# Tuning a nanobody against an actinomycete helicase

The starting design was a 116-residue nanobody, modelled against a DEAD/DEAH box helicase from Actinomycetes, or possibly just one domain of it. All structures and changes in binding described here were computed, and none was measured.

Target: MVLAAADPANAYGAALPWPEPPEGAGHKPGRKAGSLVVLVDGDLTLYMERGGKTLLAWPTDPEDPSLRAAAEALANAARAGALGTVTVERTNGVSALTSPLGRALESAGFNATPRGLRLRA

Starting nanobody: EVQLVESGGGQVETGGSLRLSCQASGSLDDFFQMAWFRQRPGKEREFVATIWISDGHTTYGSSVKGRFTISRDNAKSTVYLQMNSLKPEDTAVYYCYARRGGSESWGQGTQVTVSS

A model of the two together, with the target as the first chain:
Amino acid sequence: MVLAAADPANAYGAALPWPEPPEGAGHKPGRKAGSLVVLVDGDLTLYMERGGKTLLAWPTDPEDPSLRAAAEALANAARAGALGTVTVERTNGVSALTSPLGRALESAGFNATPRGLRLRA
Amino acid sequence: EVQLVESGGGQVETGGSLRLSCQASGSLDDFFQMAWFRQRPGKEREFVATIWISDGHTTYGSSVKGRFTISRDNAKSTVYLQMNSLKPEDTAVYYCYARRGGSESWGQGTQVTVSS
Repeated sequence: MVLAAADPANAYGAALPWPEPPEGAGHKPGRKAGSLVVLVDGDLTLYMERGGKTLLAWPTDPEDPSLRAAAEALANAARAGALGTVTVERTNGVSALTSPLGRALESAGFNATPRGLRLRA
Repeated sequence: EVQLVESGGGQVETGGSLRLSCQASGSLDDFFQMAWFRQRPGKEREFVATIWISDGHTTYGSSVKGRFTISRDNAKSTVYLQMNSLKPEDTAVYYCYARRGGSESWGQGTQVTVSS
């Protein structure tokens, strides 16, 4: 489920504390305008900064079902036109193209470009 | 401490080929993945290709797909970039990259120049 980070349906940063950012991330989640969260079974799985270029991903194993489900949810939202053109450049402080999330995004239909992983409607 | 040493750069005519090598200190099995990036004149560093060490899965940037091939030789702790059908636009410093856990490591870079 993809939500605005400030959406009342997102409990993180309101009724629940944000989880610690993944190691090496260099930024923190927040209920900021334009930021999104991806919840899998109610658990915070991804956090996307405004613009869609920079993400946090709490699962770090490329085989984690939550990571795959979150990548598919992002792809579906992008294909439905809800996100516009998304190019994911960095995840957890490293290139998305060389990250576990990047591999899941590729499997969900994102294409590798020189700057990141992109999907168009 | 991971050290990455690139070699194989040089000057080549349009349509030609080069093979880049990146030798890593230690075993390739210690890495999650290895990759090539490049920096073209006046541009930001950009992705070229990656290989996941555990299963050999490869991903290519759209500008090089079909022309470049990333491969590995675990016995030599080496990753290769075979570059075919080279174009002047491929002129860049090519950097080897490795990721172990959350840590990134970069080589010093090797220059590739493709003349018209």

Residues are numbered sequentially along each chain, without an antibody numbering scheme. The nanobody gathered around the target's T98, packing Q33, F37 and Y97 against it and forming hydrogen bonds to it through Y97 and R99. In CDR2, W52 and H57 lay against the target's R103, D55 formed a salt bridge with that arginine, and H57 and T59 hydrogen-bonded to the target's E106.

The framework took part too. Its E44 paired with the target's R115, E46 and F47 rested on the target's P114, and F47 also reached the target's L97. Each mutant was made from the best design so far, called the parent.

Mutant 1. Relative to the parent, R99L was predicted to bind worse. This CDR3 arginine had hydrogen-bonded to the backbone of the target's T98, which a leucine side chain cannot do. The mutant had no reliable pose, so the lost bond was only a possible cause. The parent stayed.

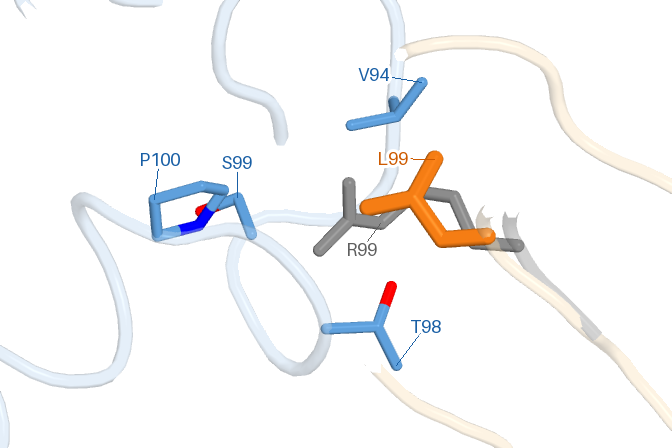
R99L near the target's V94, T98, S99 and P100, with the old side chain in gray, the new one in orange and target residues in blue. Each close-up shows one of several predicted models, with close polar atoms joined by dashes; the text follows the consensus of the predictions, so the two can differ.

Mutant 2. Checked in silico, F32D looked like an upgrade in predicted binding. Neither phenylalanine nor aspartate made lasting contact with the target from this CDR1 position, so the contacts did not explain the gain. This mutant became the parent.

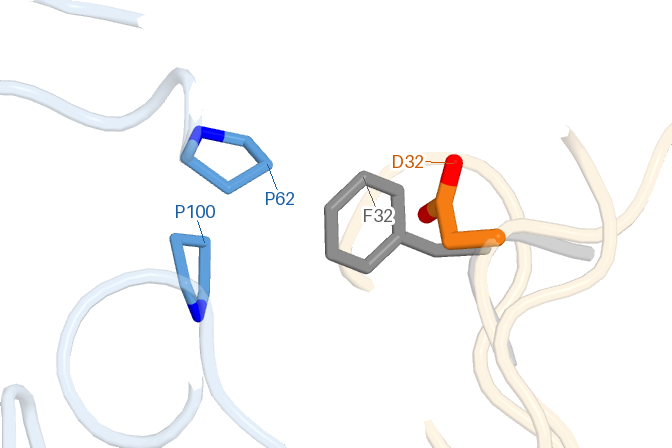
F32D beside the target's P62 and P100.

Mutant 3. With Y97S in place, the nanobody was expected to bind better. The CDR3 tyrosine had packed against the target's T98 and hydrogen-bonded to it, whereas serine made no persistent contact. Removing the ring may have left neighbors more room to settle, though the contacts did not show this. The swap was kept.

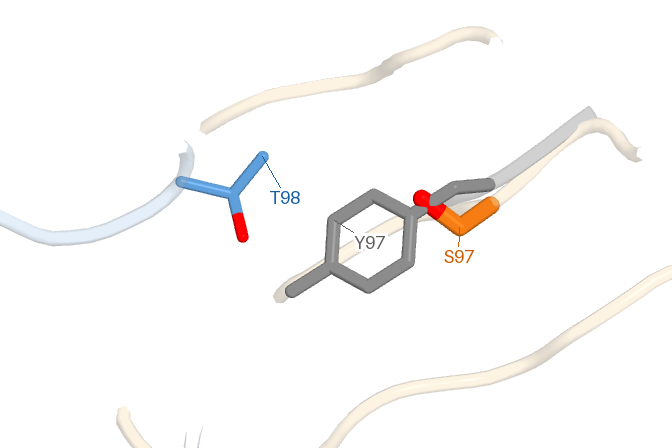
Y97S next to the target's T98.

Mutant 4. Against the parent, T50F was predicted to bind far worse. The CDR2 threonine had only grazed the target's L97 and T98, and with phenylalanine no convincing complex emerged. A light contact need not mean spare room, and the ring was probably too bulky for the gap. The swap was dropped.

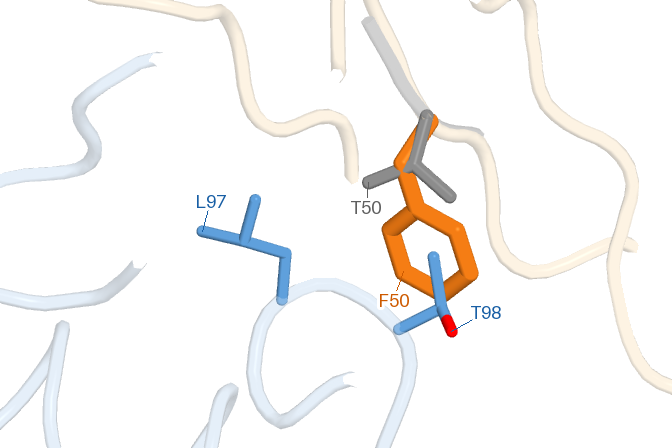
T50F with the target's L97 and T98.

Mutant 5. Modelled together, W52F, R99L and G102N looked like a large downgrade. In the parent, W52 had covered the target's P62, S99, P100 and R103, R99 had bonded to the backbone of its T98, and G102 had brushed its V94. The mutant's placement was uncertain, and no single swap could be blamed. None was kept.

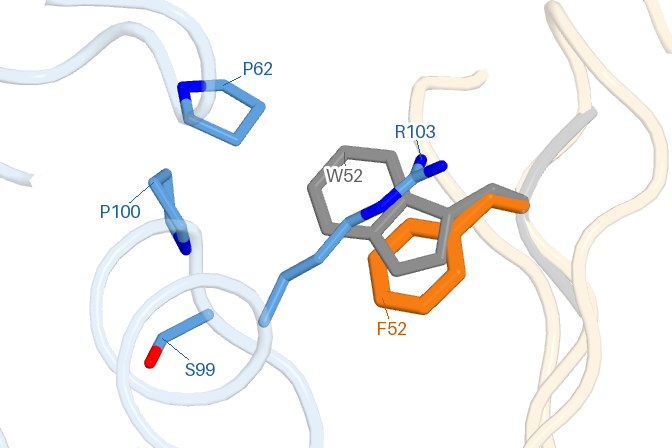
W52F near the target's P62, S99, P100 and R103, with the mutant laid onto the parent's pose.

Mutant 6. Carrying Q33S, S54Y and R99L, the nanobody was predicted to bind better. At position 33, serine traded glutamine's packing on the target's T98 for a hydrogen bond to that residue's backbone. Y54 reached the target's P62 and E63, where serine had made no steady contact, and L99 gave up arginine's backbone bond to lean on the target's V94.

Elsewhere, the nanobody's T50 and E104 gained hydrogen bonds to the backbone of the target's L97 and S95, respectively, and T50 packed against its T98. The nanobody's W52 left the target's P62, and its S62 lost a backbone bond to the target's A112. R99L had fared poorly alone, so perhaps S33 took over the job of holding the T98 backbone. All three swaps went forward, with the credit shared.

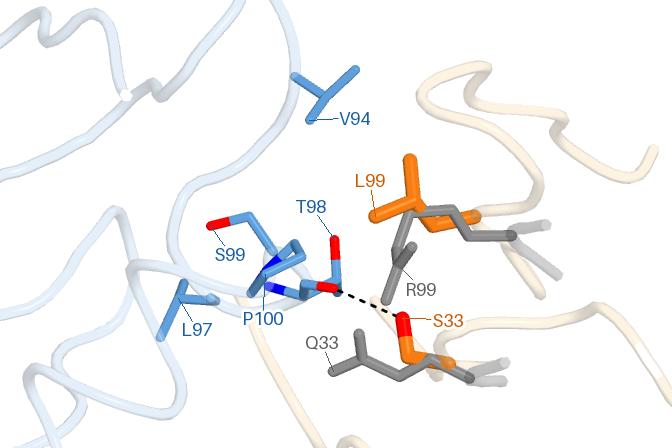
R99L and Q33S around the target's V94, L97, T98, S99 and P100.

Mutant 7. Compared with the parent, W52Q and H57Y were expected to bind far worse. W52 had spread across the target's T98, S99, P100 and R103, while H57 had packed on that arginine and bonded to the target's E106. No trustworthy pose remained. Losing the broad ring at 52 or crowding position 57 could each have been responsible, and both swaps were discarded.

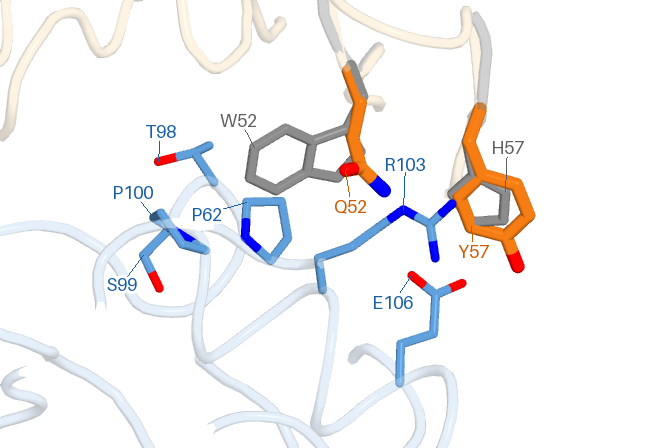
W52Q and H57Y near the target's T98, P100, R103 and E106, with the mutant laid onto the parent's pose.

Mutant 8. In the computed comparison, W52G looked like a large downgrade. Glycine removed the whole side chain that had covered the target's T98 to P100 and R103, and the model no longer docked convincingly. This single swap suggested that the patch needed a substantial side chain over it. The tryptophan stayed.

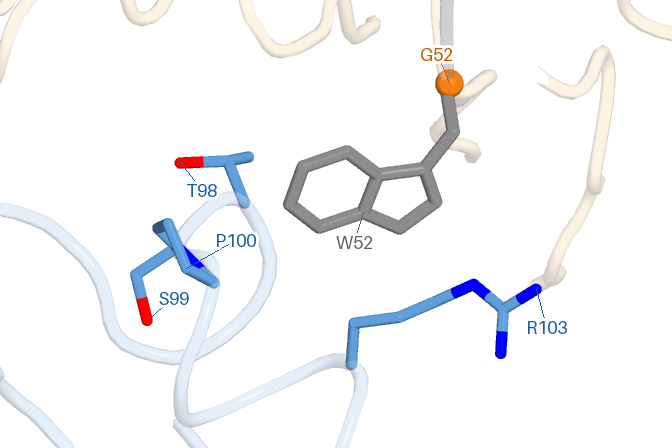
W52G by the target's T98, S99, P100 and R103, with the mutant laid onto the parent's pose.

Mutant 9. With E104D in place, predicted binding was about the same. The shorter CDR3 acid still packed on the target's V94 but lost the hydrogen bond to its S95 backbone, and the nanobody's T50 eased off the target's T98. Those contacts seemed dispensable here, and the parent was retained.

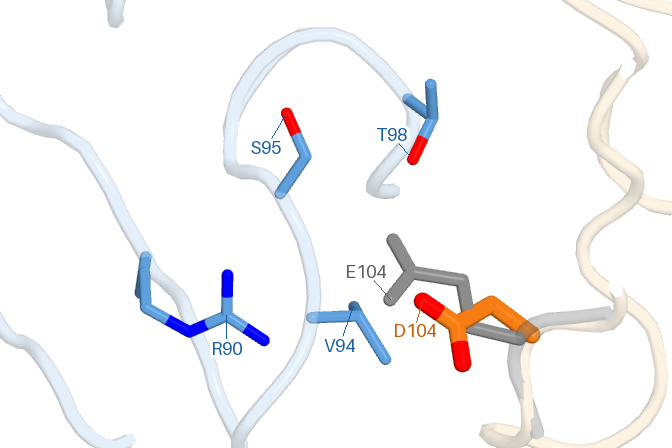
E104D with the target's R90, V94, S95 and T98.

Mutant 10. Relative to the parent, S33T and D55Q were predicted to bind far worse. T33 kept the backbone bond to the target's T98 and added packing there. Neutral Q55, however, gave up the salt bridge and only skimmed the target's R103 and E63, while the nanobody's Y54 came away from the target's P62 and E63. The lost charge pair was the likelier culprit, though neither swap was tested alone. Both were dropped.

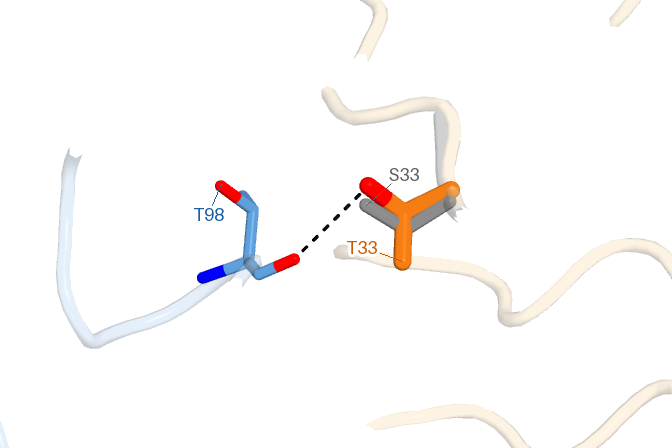
S33T beside the target's T98.

Mutant 11. Checked in silico, D32L with W52F looked like an upgrade in predicted binding. Unlike the aspartate, L32 settled against the target's P62 and P100, whose nonpolar rings suit a leucine. The smaller F52 held on to the target's T98 and R103 but released its S99 and P100. The nanobody's H57 gained packing on the target's E106, and Y54 lost touch with the target's E63.

Leucine may have picked up the surface that tryptophan left uncovered, which would help explain why W52F fared differently here than in mutant 5. The pair was carried forward.

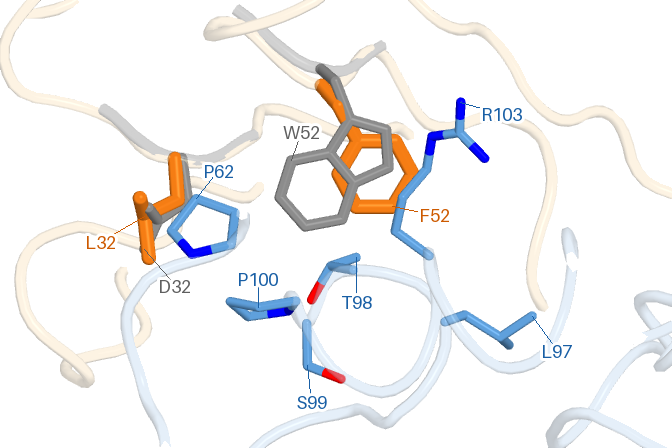
W52F and D32L among the target's P62, L97, T98, S99, P100 and R103.

Mutant 12. Given G102N, the nanobody was expected to bind about as well as before. The CDR3 glycine had scarcely reached the target's V94, while asparagine hydrogen-bonded to the backbone of its E23 and N92. Such bonds at the rim may do little more than replace bonds to water. The parent stayed.

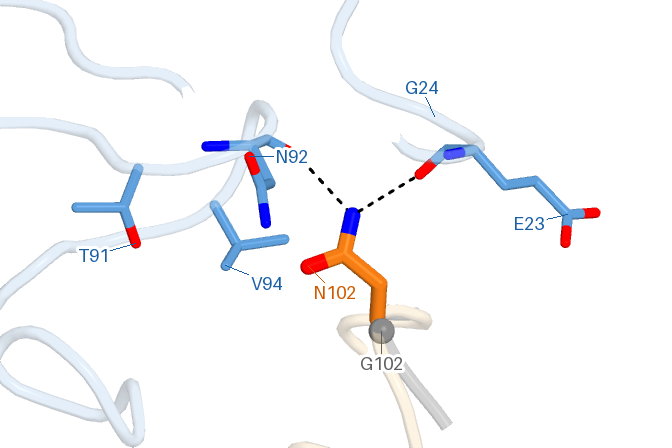
G102N near the target's E23, G24, T91, N92 and V94.

Mutant 13. Against the parent, L28I made little difference to predicted binding. Neither side chain engaged the target from this CDR1 position, which fitted the flat result. The swap was not kept.

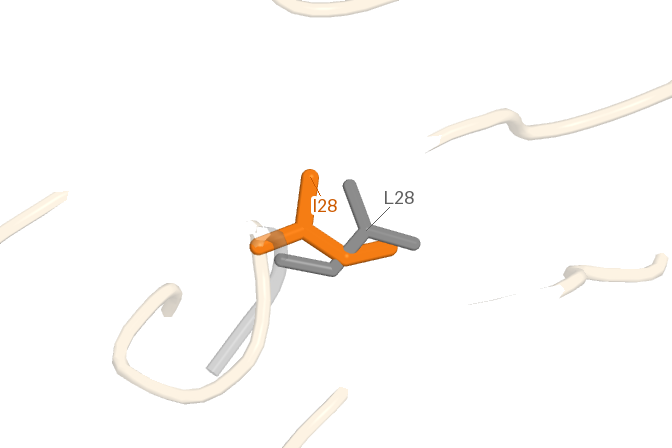
L28I, with no target residue close enough to be drawn.

Mutant 14. Modelled together, S33D, H57F and T58A looked like a large downgrade. S33 had packed on the target's T98 and bonded to its backbone, H57 had touched the target's R103 and bonded to its E106, and T58 had only brushed that glutamate. The mutant had no dependable pose. Burying a charge at 33 or losing histidine's polar ring could each have been costly, but the causes could not be separated. All three were dropped.

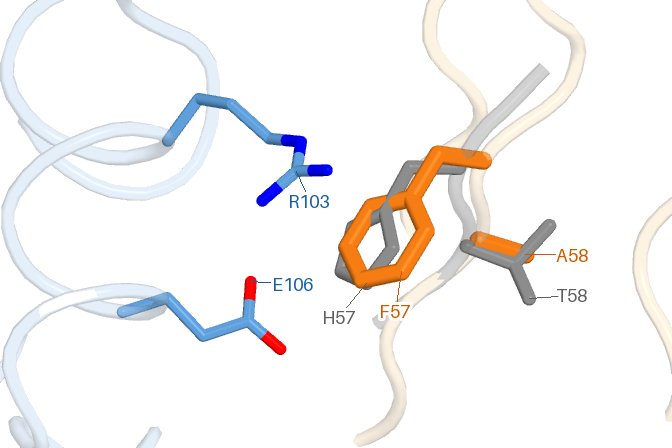
H57F and T58A by the target's R103 and E106, with the mutant laid onto the parent's pose.

Mutant 15. With Y54R and G102L in place, the nanobody was predicted to bind worse. R54 exchanged tyrosine's packing on the target's P62 for salt bridges with its D61 and E63, and L102 reached the target's P22 and N92. The nanobody's F52 gained the target's S99, but S33 and H57 lost their packing on the target's T98 and E106, respectively. New contacts at the edges may have come at the expense of the central fit. The parent was retained.

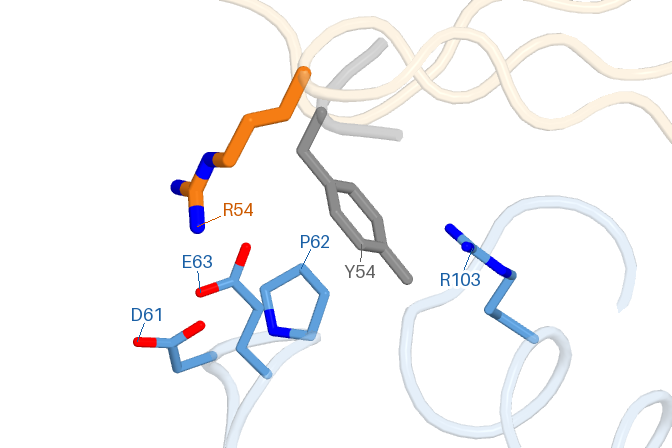
Y54R with the target's D61, P62, E63 and R103.

Mutant 16. Relative to the parent, F52Y and L99I were expected to bind about the same. Y52 kept phenylalanine's contacts, packed on the target's S99 and hydrogen-bonded to the backbone of its S99 and R103. I99 touched the target's T98 as well as V94. The nanobody's L32 and Y54 also gained contacts, but S33 and H57 again lost packing, so the changes may have cancelled out. Neither swap was kept.

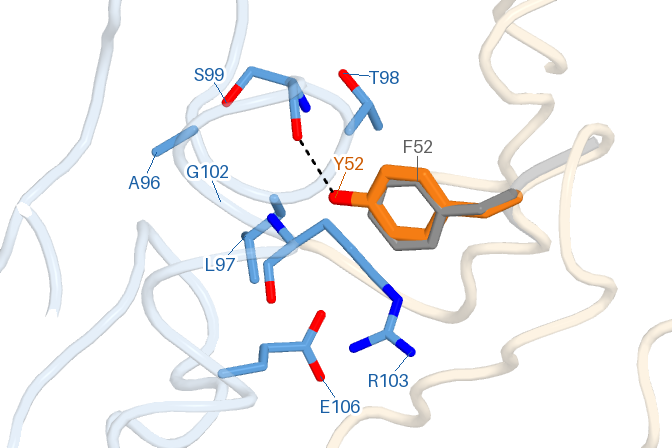
F52Y near the target's L97, T98, S99, R103 and E106.

Mutant 17. In the computed comparison, S103R looked like a wash. Neither serine nor arginine made steady target contact from this CDR3 position, so the added charge apparently found no partner. The parent stayed.

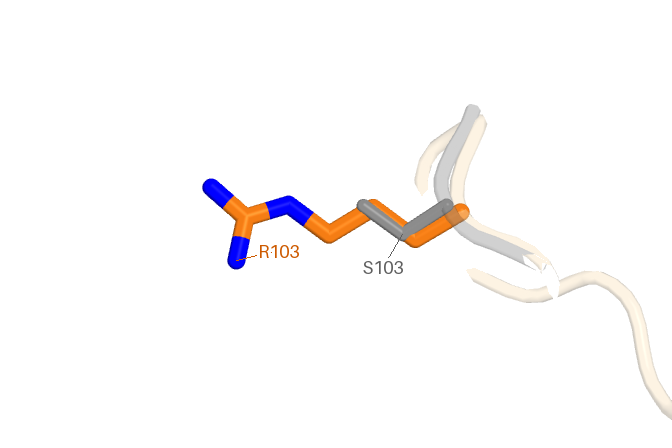
The nanobody's S103R, with no target residue close enough to be drawn.

The best design overall was mutant 11, which differed from the start by F32L, Q33S, W52F, S54Y, Y97S and R99L. It was predicted to bind far better than the starting nanobody, and its interface was modelled with confidence.

Final nanobody: EVQLVESGGGQVETGGSLRLSCQASGSLDDFLSMAWFRQRPGKEREFVATIFIYDGHTTYGSSVKGRFTISRDNAKSTVYLQMNSLKPEDTAVYYCSALRGGSESWGQGTQVTVSS

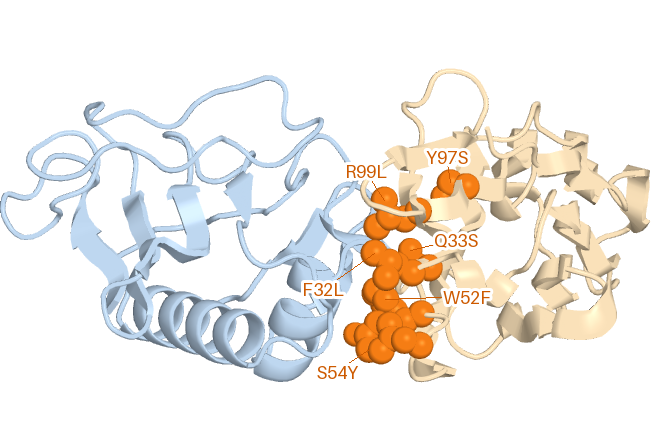
The final complex, with the target in pale blue, the nanobody in pale orange and side chains that differ from the start as orange spheres.

The predictions favored a close, uncrowded fit around the target's T98. On the nanobody, that meant a serine at 33 bonding to the target's backbone, a compact threonine at 50, a small residue at 97 and an aromatic ring at 52 bridging to the target's R103. The best combinations also placed L32 and Y54 against the target's prolines and a branched hydrophobic residue at 99 against its V94, though leucine there appeared to depend on the accompanying swaps.

The target's R103 and E106 seemed best served by an acid at nanobody position 55 and hydrogen-bonding side chains at 57 and 59. Framework residues F37, E44, E46 and F47 remained in the interface but were never varied. The predictions argued against bulk at 50, stripping the ring from 52, and combinations that removed D55 or H57. Extra contacts at the rim brought no predicted gain when they came from position 102, and neither did swaps at 28 and 103, which stayed clear of the target.